# Nanobody variants against a bacterial DUF2695 domain-containing protein

The starting design is a nanobody (VHH) that lies against helices and loops of its target, a bacterial DUF2695 domain-containing protein, using its framework as well as its CDR loops. Every structure and outcome here is computed, and none comes from measurement.

Target sequence: MPVVRKREIENLEQLSGEELEAFLDSLPEQQHTISDLIDFVEDELYENECNHSLQYSMRFMMDNRLDFPKLTSWLNENGGYCDCKVMEQIAPIWRAKFGDD

Starting nanobody sequence: QVQLQESGGGLVQAGGSLRLSCAASGYVDHFDIMGWYRQAPGKEREFVAAIISDGYPKYADSVKGRFTISRDNAKNTVYLQMNSLKPEDTAVYYCAAVEIADGEITAYWGQGTQVTVSS

The predicted pose of the binder on its target:
């Protein structure tokens, strides 16, 4: 049986009202910043292989002068312990809720 | 237990220089990113500089051109060379690092070192 990491965002698409507001308040960065991180990682992985680290996620955090310990911990809690896992475990759920621009 | 330890802080005249170091106690395979933050009394902690394992650095605008971050991967140590210091650089400087290993991410903070720049 595959091992599935437990994630705070698992039920994100179903959150509304007070629960959604609480979730948004818990984020390590603004919602749009996290969306931008995901987009950046996706763009980099089109041209480059994942090296099984957060190489591109960390690059984004540095470029935007973010709190890298807090944001990397949040990614890990949600199953994104490397760039390809960010795209596999986080991006689909995130984009289902926030990504229909 | 792994702990980060800053050193090299102190009192310096404006225009002077200091070199901060931060090293891990205990075993760590490597840090994927290391960096520096600072906090002046009554202010929010702010980003100063960070560097990833491949040597790519980034700086806050307020320190760019005056501060240089570097790392020694073999020693898991990060350095901050601070030149042309100004009174507004006065703060407690905190080292931070992240280790990514075996599907686990661990963030570390140092306890801080005081830098005081007098006019």
């Amino acid at each position: 049986m595959p091992v599935v990491r437990k994630r705070e965002i698992e039920n994100l698409e179903q959150l509304s009202g007070e629960e959604l507001e609480a979730f948004l308040d818990s984020l390590p960065e603004q919602q749009h910043t996290i969306s931008d991180l995901i987009d950046f990682v996706e763009d980099e992985l089109y041209e480059n292989e994942c090296n099984h680290s957060l190489q591109y996620s960390m690059r984004f955090m540095m470029d935007n002068r973010l709190d890298f310990p807090k944001l990397t911990s949040w990614l890990n809690e949600n199953g994104g312990y490397c760039d390809c896992k960010v795209m596999e475990q986080i991006a689909p759920i995130w984009r289902a809720k926030f990504g229909d621009d | 237990q792994v702990q980060l330890q800053e050193s090299g802080g102190g009192l310096v005249q404006a225009g002077g220089s200091l070199r901060l170091s931060c090293a891990a106690s205990g075993y760590v395979d490597h840090f994927d990113i290391m960096g520096w933050y600072r906090q002046a009394p009554g202010k929010e902690r702010e980003f100063v500089a960070a560097i990833i394992s491949d040597g790519y650095p980034k700086y806050a605008d307020s320190v760019k051109g005056r501060f240089t971050i570097s790392r020694d991967n073999a020693k898991n140590t990060v350095y901050l060379q601070m030149n042309s210091l100004k009174p507004e650089d006065t703060a407690v400087y905190y080292c931070a690092a992240v280790e990514i290993a075996d599907g686990e991410i661990t963030a570390y903070w140092g306890q801080g070192t005081q830098v005081t720049v007098s006019s």

Residues are numbered sequentially along each chain, not by an antibody scheme. At the center of the interface, the binder's Ile33, Ala50 and Val98 help cover a hydrophobic patch formed by target Met58, Met62, Phe68 and Pro69. On one side, CDR2 and the nearby framework meet the target's charged Arg59, Asp63 and Arg65. On the other, CDR3 reaches target Leu54, Thr72, Asn76 and Tyr81.

Each design is built on and compared with the working design, the best ranked up to that point.

## 1. Y59F, I100L and I105T

The binder's Tyr59 makes a backbone hydrogen bond to target Arg65, Ile100 rests on target Leu54 and Met58, and Ile105 touches target Leu54, Thr72, Asn76 and Tyr81. What happens when Y59F, I100L and I105T are made together?

Prediction: The design ranks worse, and the changes are dropped. It cannot be placed reliably on the target, so its contacts are unknown, and no single change can be blamed.

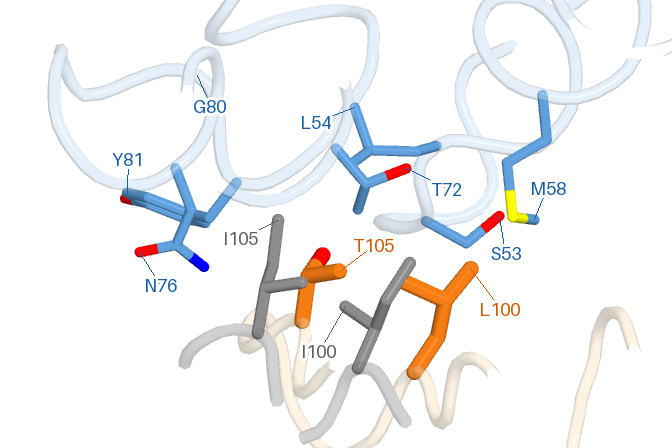
I105T and I100L, with old side chains in gray, new ones in orange and target residues, including Leu54, Met58, Asn76 and Tyr81, in blue. Each close-up shows one of several predicted models, with close polar atoms joined by dashes; only those that persist from model to model count as bonds in the text.

## 2. I105W

Binder Ile105 sits among target Leu54, Thr72, Asn76 and Tyr81. How does the much larger side chain of I105W fare?

Prediction: The change is computed to be unfavorable, so isoleucine stays. No dependable bound arrangement emerges, possibly because the rigid indole is hard to accommodate here.

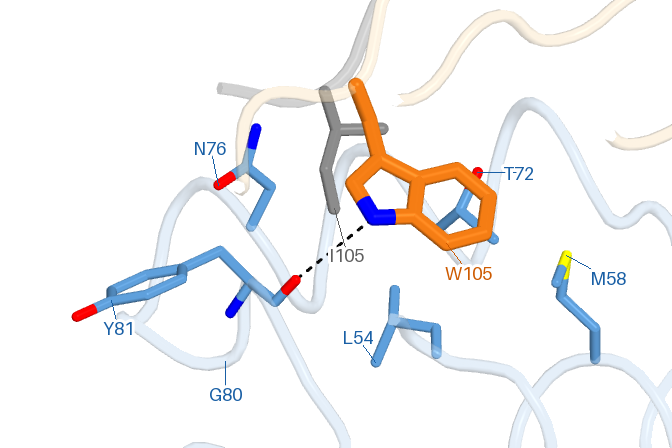
I105W beside target Leu54, Thr72, Asn76 and Tyr81.

## 3. G35I

Gly35 in CDR1 only grazes target Phe68. What does G35I do by adding a branched hydrophobic side chain?

Prediction: The design ranks far worse and is set aside. The complex has no reliable model, but a plausible explanation is that glycine leaves room that the target's ring needs.

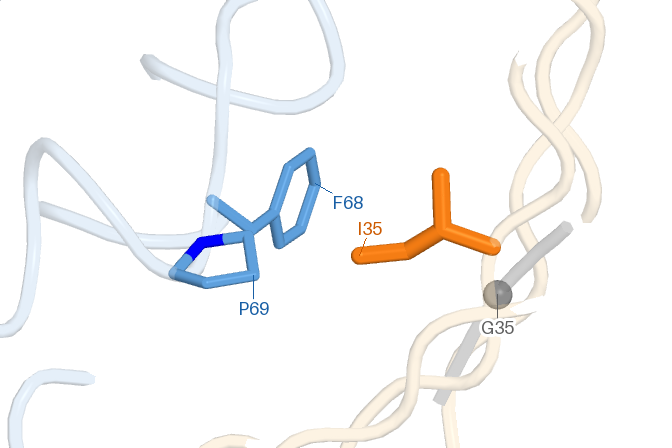
G35I near target Phe68 and Pro69.

## 4. I33F

Ile33 in CDR1 lies against target Met58, Met62 and Phe68. Does it matter if I33F makes it aromatic?

Prediction: Predicted binding is essentially unchanged, and Ile33 is retained. Phenylalanine touches target Met62, Phe68 and Pro69 but leaves Met58. The binder's Tyr37 and Ala50 also lose their packing against target Phe68, as does its Tyr56 against target Arg59. The ring appears to rearrange the packing without net benefit.

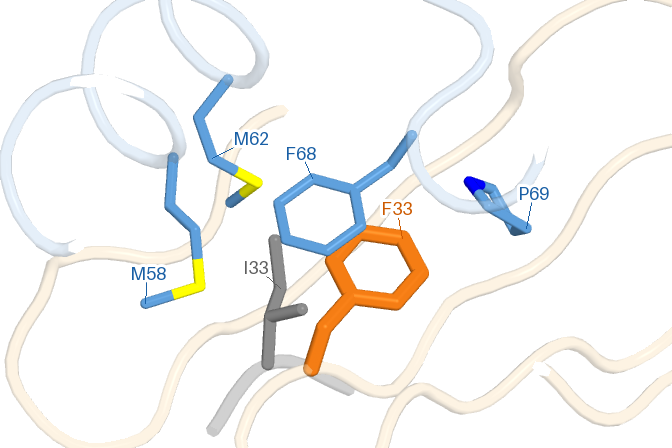
I33F among target Met58, Met62, Phe68 and Pro69.

## 5. I105V

What if I105V trims one carbon from binder Ile105, which contacts target Leu54, Thr72, Asn76 and Tyr81?

Prediction: The modelled interaction gets stronger, and this becomes the working design. Valine gives up Leu54 but keeps the other neighbors. Nearby, binder Val98 now reaches target Thr72, and binder Ile100 reaches target Ser53. The shorter side chain may let CDR3 settle more closely.

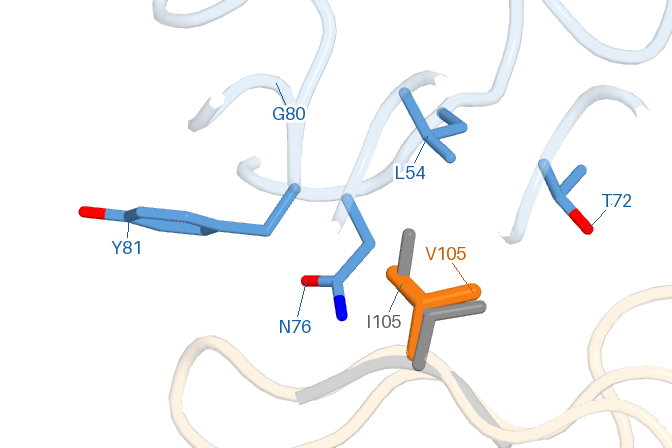
I105V with target Leu54, Thr72, Asn76 and Tyr81.

## 6. V105F

The binder's Val105 now rests on target Thr72, Asn76 and Tyr81. What is the effect of a phenyl ring, through V105F?

Prediction: Predicted binding is sharply reduced, so valine stays. The nanobody's placement becomes uncertain. As with tryptophan, bulk is the likely problem, even though the side chain remains hydrophobic.

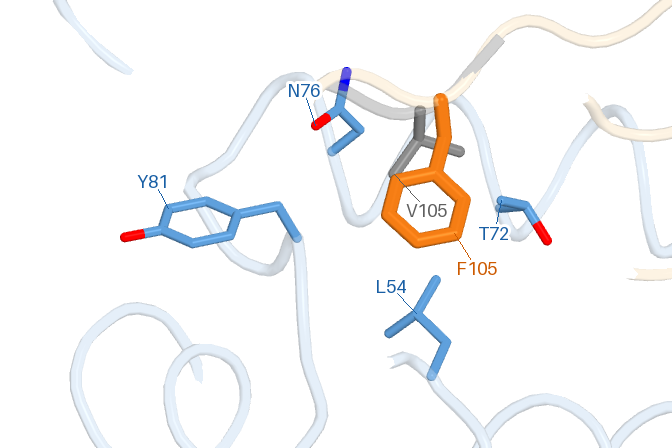
V105F next to target Leu54, Thr72, Asn76 and Tyr81.

## 7. G103E

Gly103 in CDR3 makes only glancing contact with target Asn76 and Tyr81. How does G103E, which adds a long acidic side chain, compare?

Prediction: It ranks better and is carried forward. Glu103 lies against target Tyr81, and the backbone of binder Val105 gains a hydrogen bond to target Asn76. No salt bridge appears, so the benefit probably comes from covering the ring and positioning the loop more than from charge.

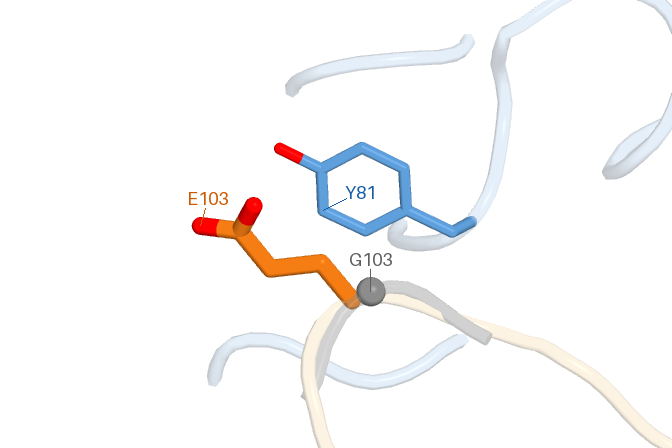
G103E beside target Tyr81.

## 8. P57T

Pro57 in CDR2 hardly touches target Met62. What follows when P57T removes its constraint on the backbone?

Prediction: The change is computed to be favorable and joins the working design. Threonine has just as little contact with Met62, but binder Ile52 now reaches target Met58. The effect seems indirect, perhaps an adjustment in the shape of CDR2.

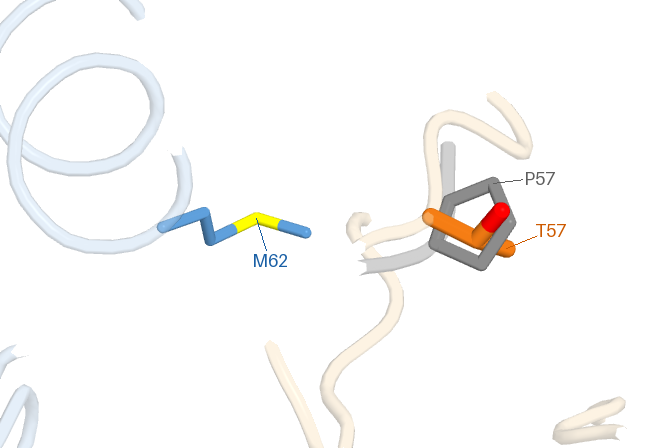
P57T near target Met62.

## 9. Y56R

In the working design, Tyr56 of CDR2 hydrogen-bonds to target Arg59 and Asp63 and leans on Arg59 and Met62. How does the positive charge of Y56R suit this mixed surface?

Prediction: The design ranks about the same, and tyrosine is kept. Arginine still lies against Arg59 and Met62, but brings like charge close to Arg59. Binder Lys58 loses a salt bridge to target Asp63 and gains contact with target Arg65, while binder Ile33 and Ile52 part from target Met62 and Met58, respectively. The contacts do not explain why these losses cost so little.

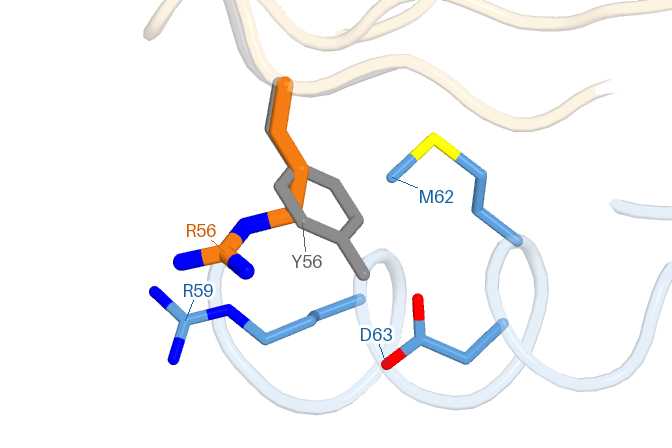
Y56R with target Arg59, Met62 and Asp63.

## 10. M34W

Met34 in CDR1 has only marginal contact with target Phe68. What comes of enlarging it with M34W?

Prediction: The modelled interaction holds about level, so methionine remains. Tryptophan scarcely touches Phe68 either, suggesting that this side chain has little direct role. Elsewhere, binder Asp54 gains a salt bridge to target Arg59, while binder Tyr56 loses its hydrogen bond to that arginine and packs against target Asp63.

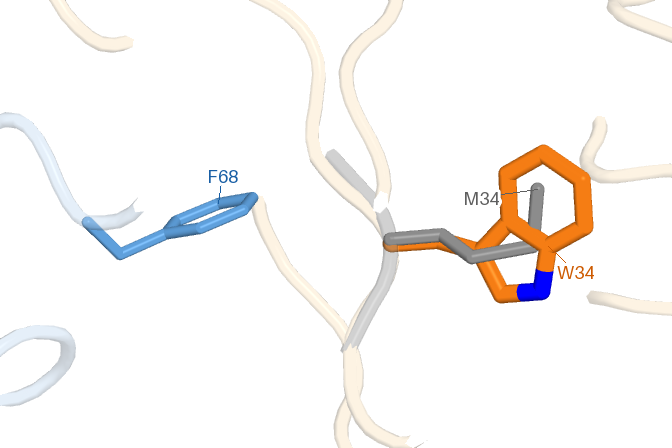
M34W near target Phe68.

## 11. G35R

Binder Gly35 just brushes target Phe68. What happens when G35R supplies a long, flexible, charged side chain?

Prediction: The change is computed to be strongly unfavorable and is not kept. No trustworthy complex results. Arginine would probably crowd Phe68, with the added cost of burying a charge.

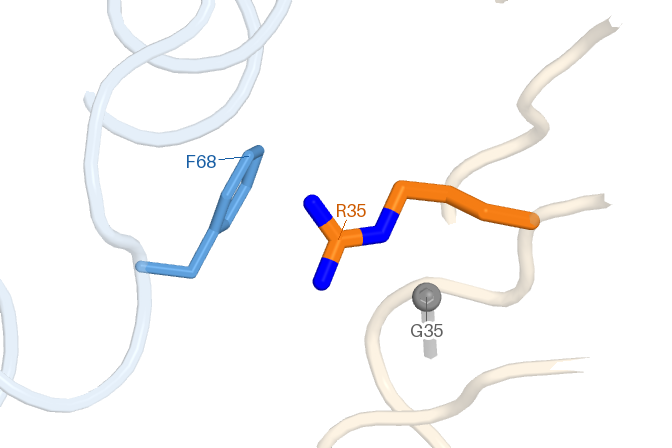
G35R beside target Phe68.

## 12. G35L

Leucine is uncharged and branches farther from the backbone than isoleucine. How does G35L fare where binder Gly35 skims target Phe68?

Prediction: It ranks far worse, again without a reliable placement, and glycine stays. Since hydrophobic and charged replacements both fare badly, lack of space is the simplest inference.

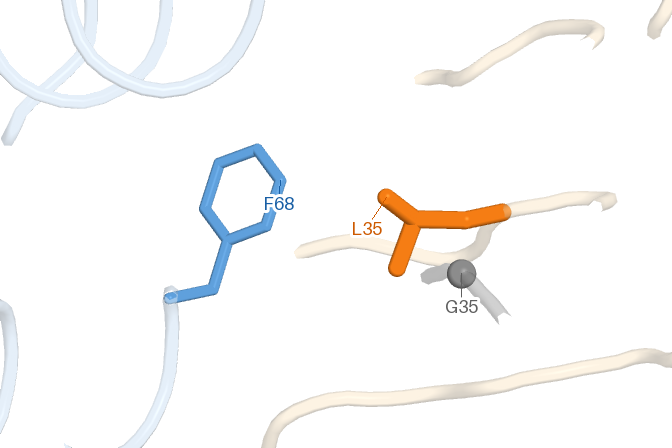
G35L next to target Phe68.

## 13. I52Q, Y59F and E103L

The binder's Ile52 touches target Met58 and Met62, its Tyr59 backbone bonds to target Arg65, and its Glu103 rests on target Tyr81. What is the combined effect of I52Q, Y59F and E103L?

Prediction: Predicted binding is improved, and all three changes enter the working design. Gln52 stays against Met62 and hydrogen-bonds to target Arg59 and the backbone of target Gln55. Phe59 keeps the backbone bond, which needs no hydroxyl, and Leu103 still covers Tyr81. Binder Asp54 gains a salt bridge to Arg59, although binder Tyr56 loses its hydrogen bond there and binder Lys58 its salt bridge to target Asp63. The new polar contacts or a more hydrophobic partner for Tyr81 could help, but this design cannot separate them.

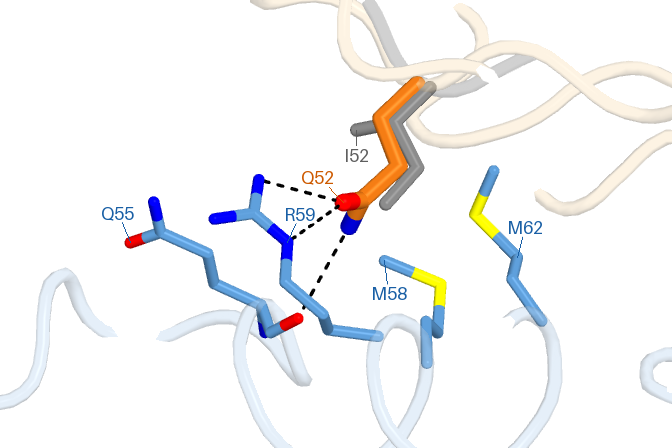
I52Q among target Gln55, Met58, Arg59 and Met62.

## 14. I33F, G35V and T57I

Binder Ile33 contacts target Met58, Met62 and Phe68, while binder Gly35 and Thr57 lightly touch Phe68 and Met62, respectively. What do I33F, G35V and T57I do together?

Prediction: The modelled interaction gets much weaker, and the working design stands. Phe33 keeps the same partners, Val35 presses on Phe68, and Ile57 remains peripheral. However, binder Asp32, Ala50 and Val98 lose contact with target Met58, Phe68 and Thr72, respectively. Earlier results at position 35 make G35V the main suspect, though it is not isolated here.

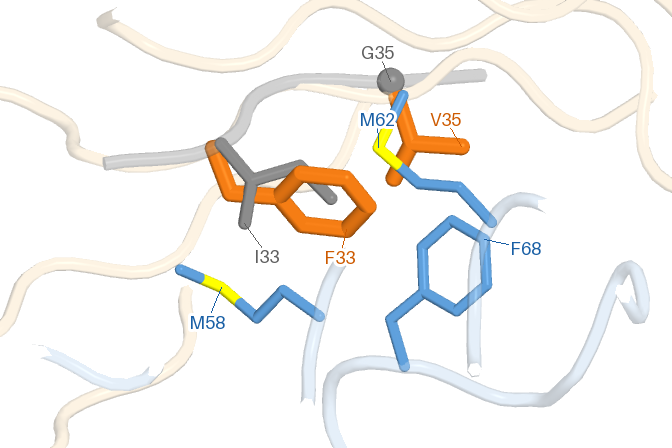
I33F and G35V with target Met58, Met62 and Phe68.

## 15. V105Y

Binder Val105 touches target Thr72, Asn76 and Tyr81, with a backbone hydrogen bond to Asn76. What results when V105Y introduces a ring with a hydroxyl group?

Prediction: The design ranks far worse, so valine is retained. Tyrosine keeps those contacts, reaches target Leu54 and Met58, and hydrogen-bonds to the Leu54 backbone. These gains do not account for the outcome. Given the results for tryptophan and phenylalanine, fitting a ring here may strain the loop or the interface.

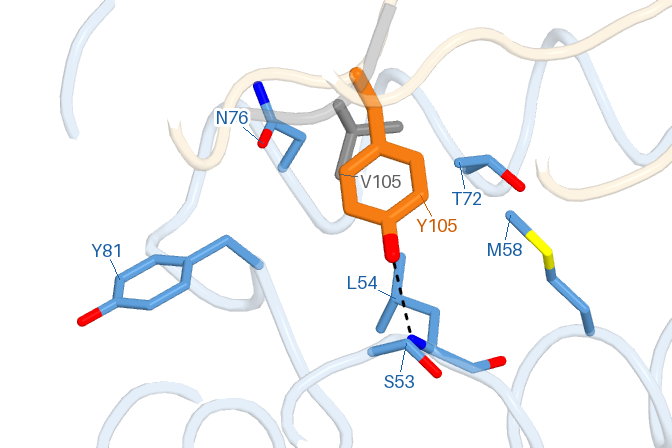
V105Y among target Leu54, Met58, Thr72, Asn76 and Tyr81.

## 16. Q52L

Gln52 in CDR2 hydrogen-bonds to target Arg59 and the Gln55 backbone, and touches Met62. What happens when Q52L makes it nonpolar?

Prediction: Predicted binding is about unchanged, and glutamine stays. Leucine trades the hydrogen bonds for packing against target Met58 as well as Met62. Binder Asp54 loses its salt bridge to Arg59, while binder Asp32 gains a hydrogen bond to target Ser53. Polar and hydrophobic contacts seem to serve similarly here, which cautions against crediting Gln52 alone for design 13.

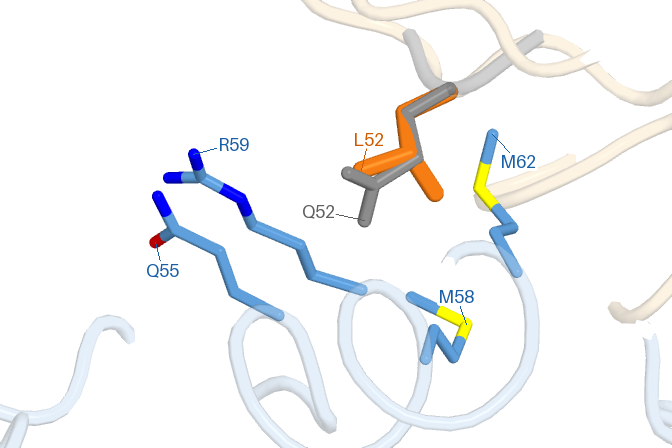
Q52L beside target Gln55, Met58, Arg59 and Met62.

## What does this target want from a binder?

The best overall is design 13, which carries I52Q, P57T, Y59F, G103L and I105V relative to the start. It ranks far better than the starting design, and its interface is predicted with confidence.

Its sequence: QVQLQESGGGLVQAGGSLRLSCAASGYVDHFDIMGWYRQAPGKEREFVAAIQSDGYTKFADSVKGRFTISRDNAKNTVYLQMNSLKPEDTAVYYCAAVEIADLEVTAYWGQGTQVTVSS

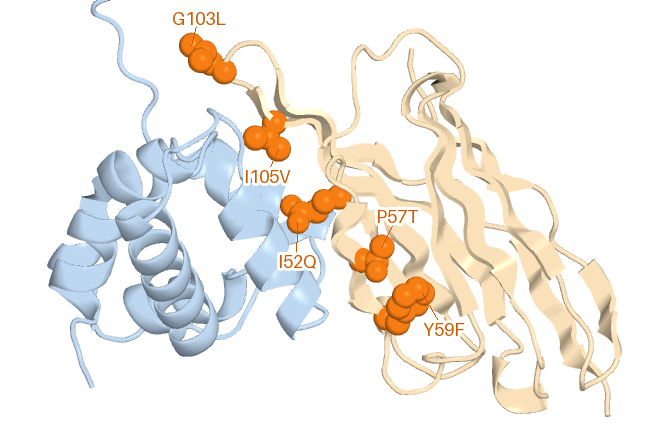
The whole final complex, with the target in pale blue, the binder in pale orange and side chains that differ from the start as orange spheres.

The predictions favor a close hydrophobic fit over target Met58, Met62, Phe68 and Pro69, supplied by binder Ile33, Ala50, Ala96, Val98, Ile100, Ala107 and Trp109. Framework Tyr37 adds hydrogen bonds to the backbone of target Leu66 and Phe68. Most of these binder positions are not varied, so their roles rest on modelled contacts alone.

In CDR3, the predictions favor a compact valine at 105 and a side chain at 103, glutamate or leucine, that can lie against target Tyr81. In CDR2, they favor threonine over proline at 57, and accept glutamine or leucine at 52 and tyrosine or arginine at 56. At the charged edge, the best model pairs binder Asp54 and Asp61 with target Arg59 and Arg65, respectively.

The changes to avoid, on these predictions, are aromatic rings at binder position 105 and bulky replacements for Gly35. At both sites, leaving room appears to matter more than adding contacts.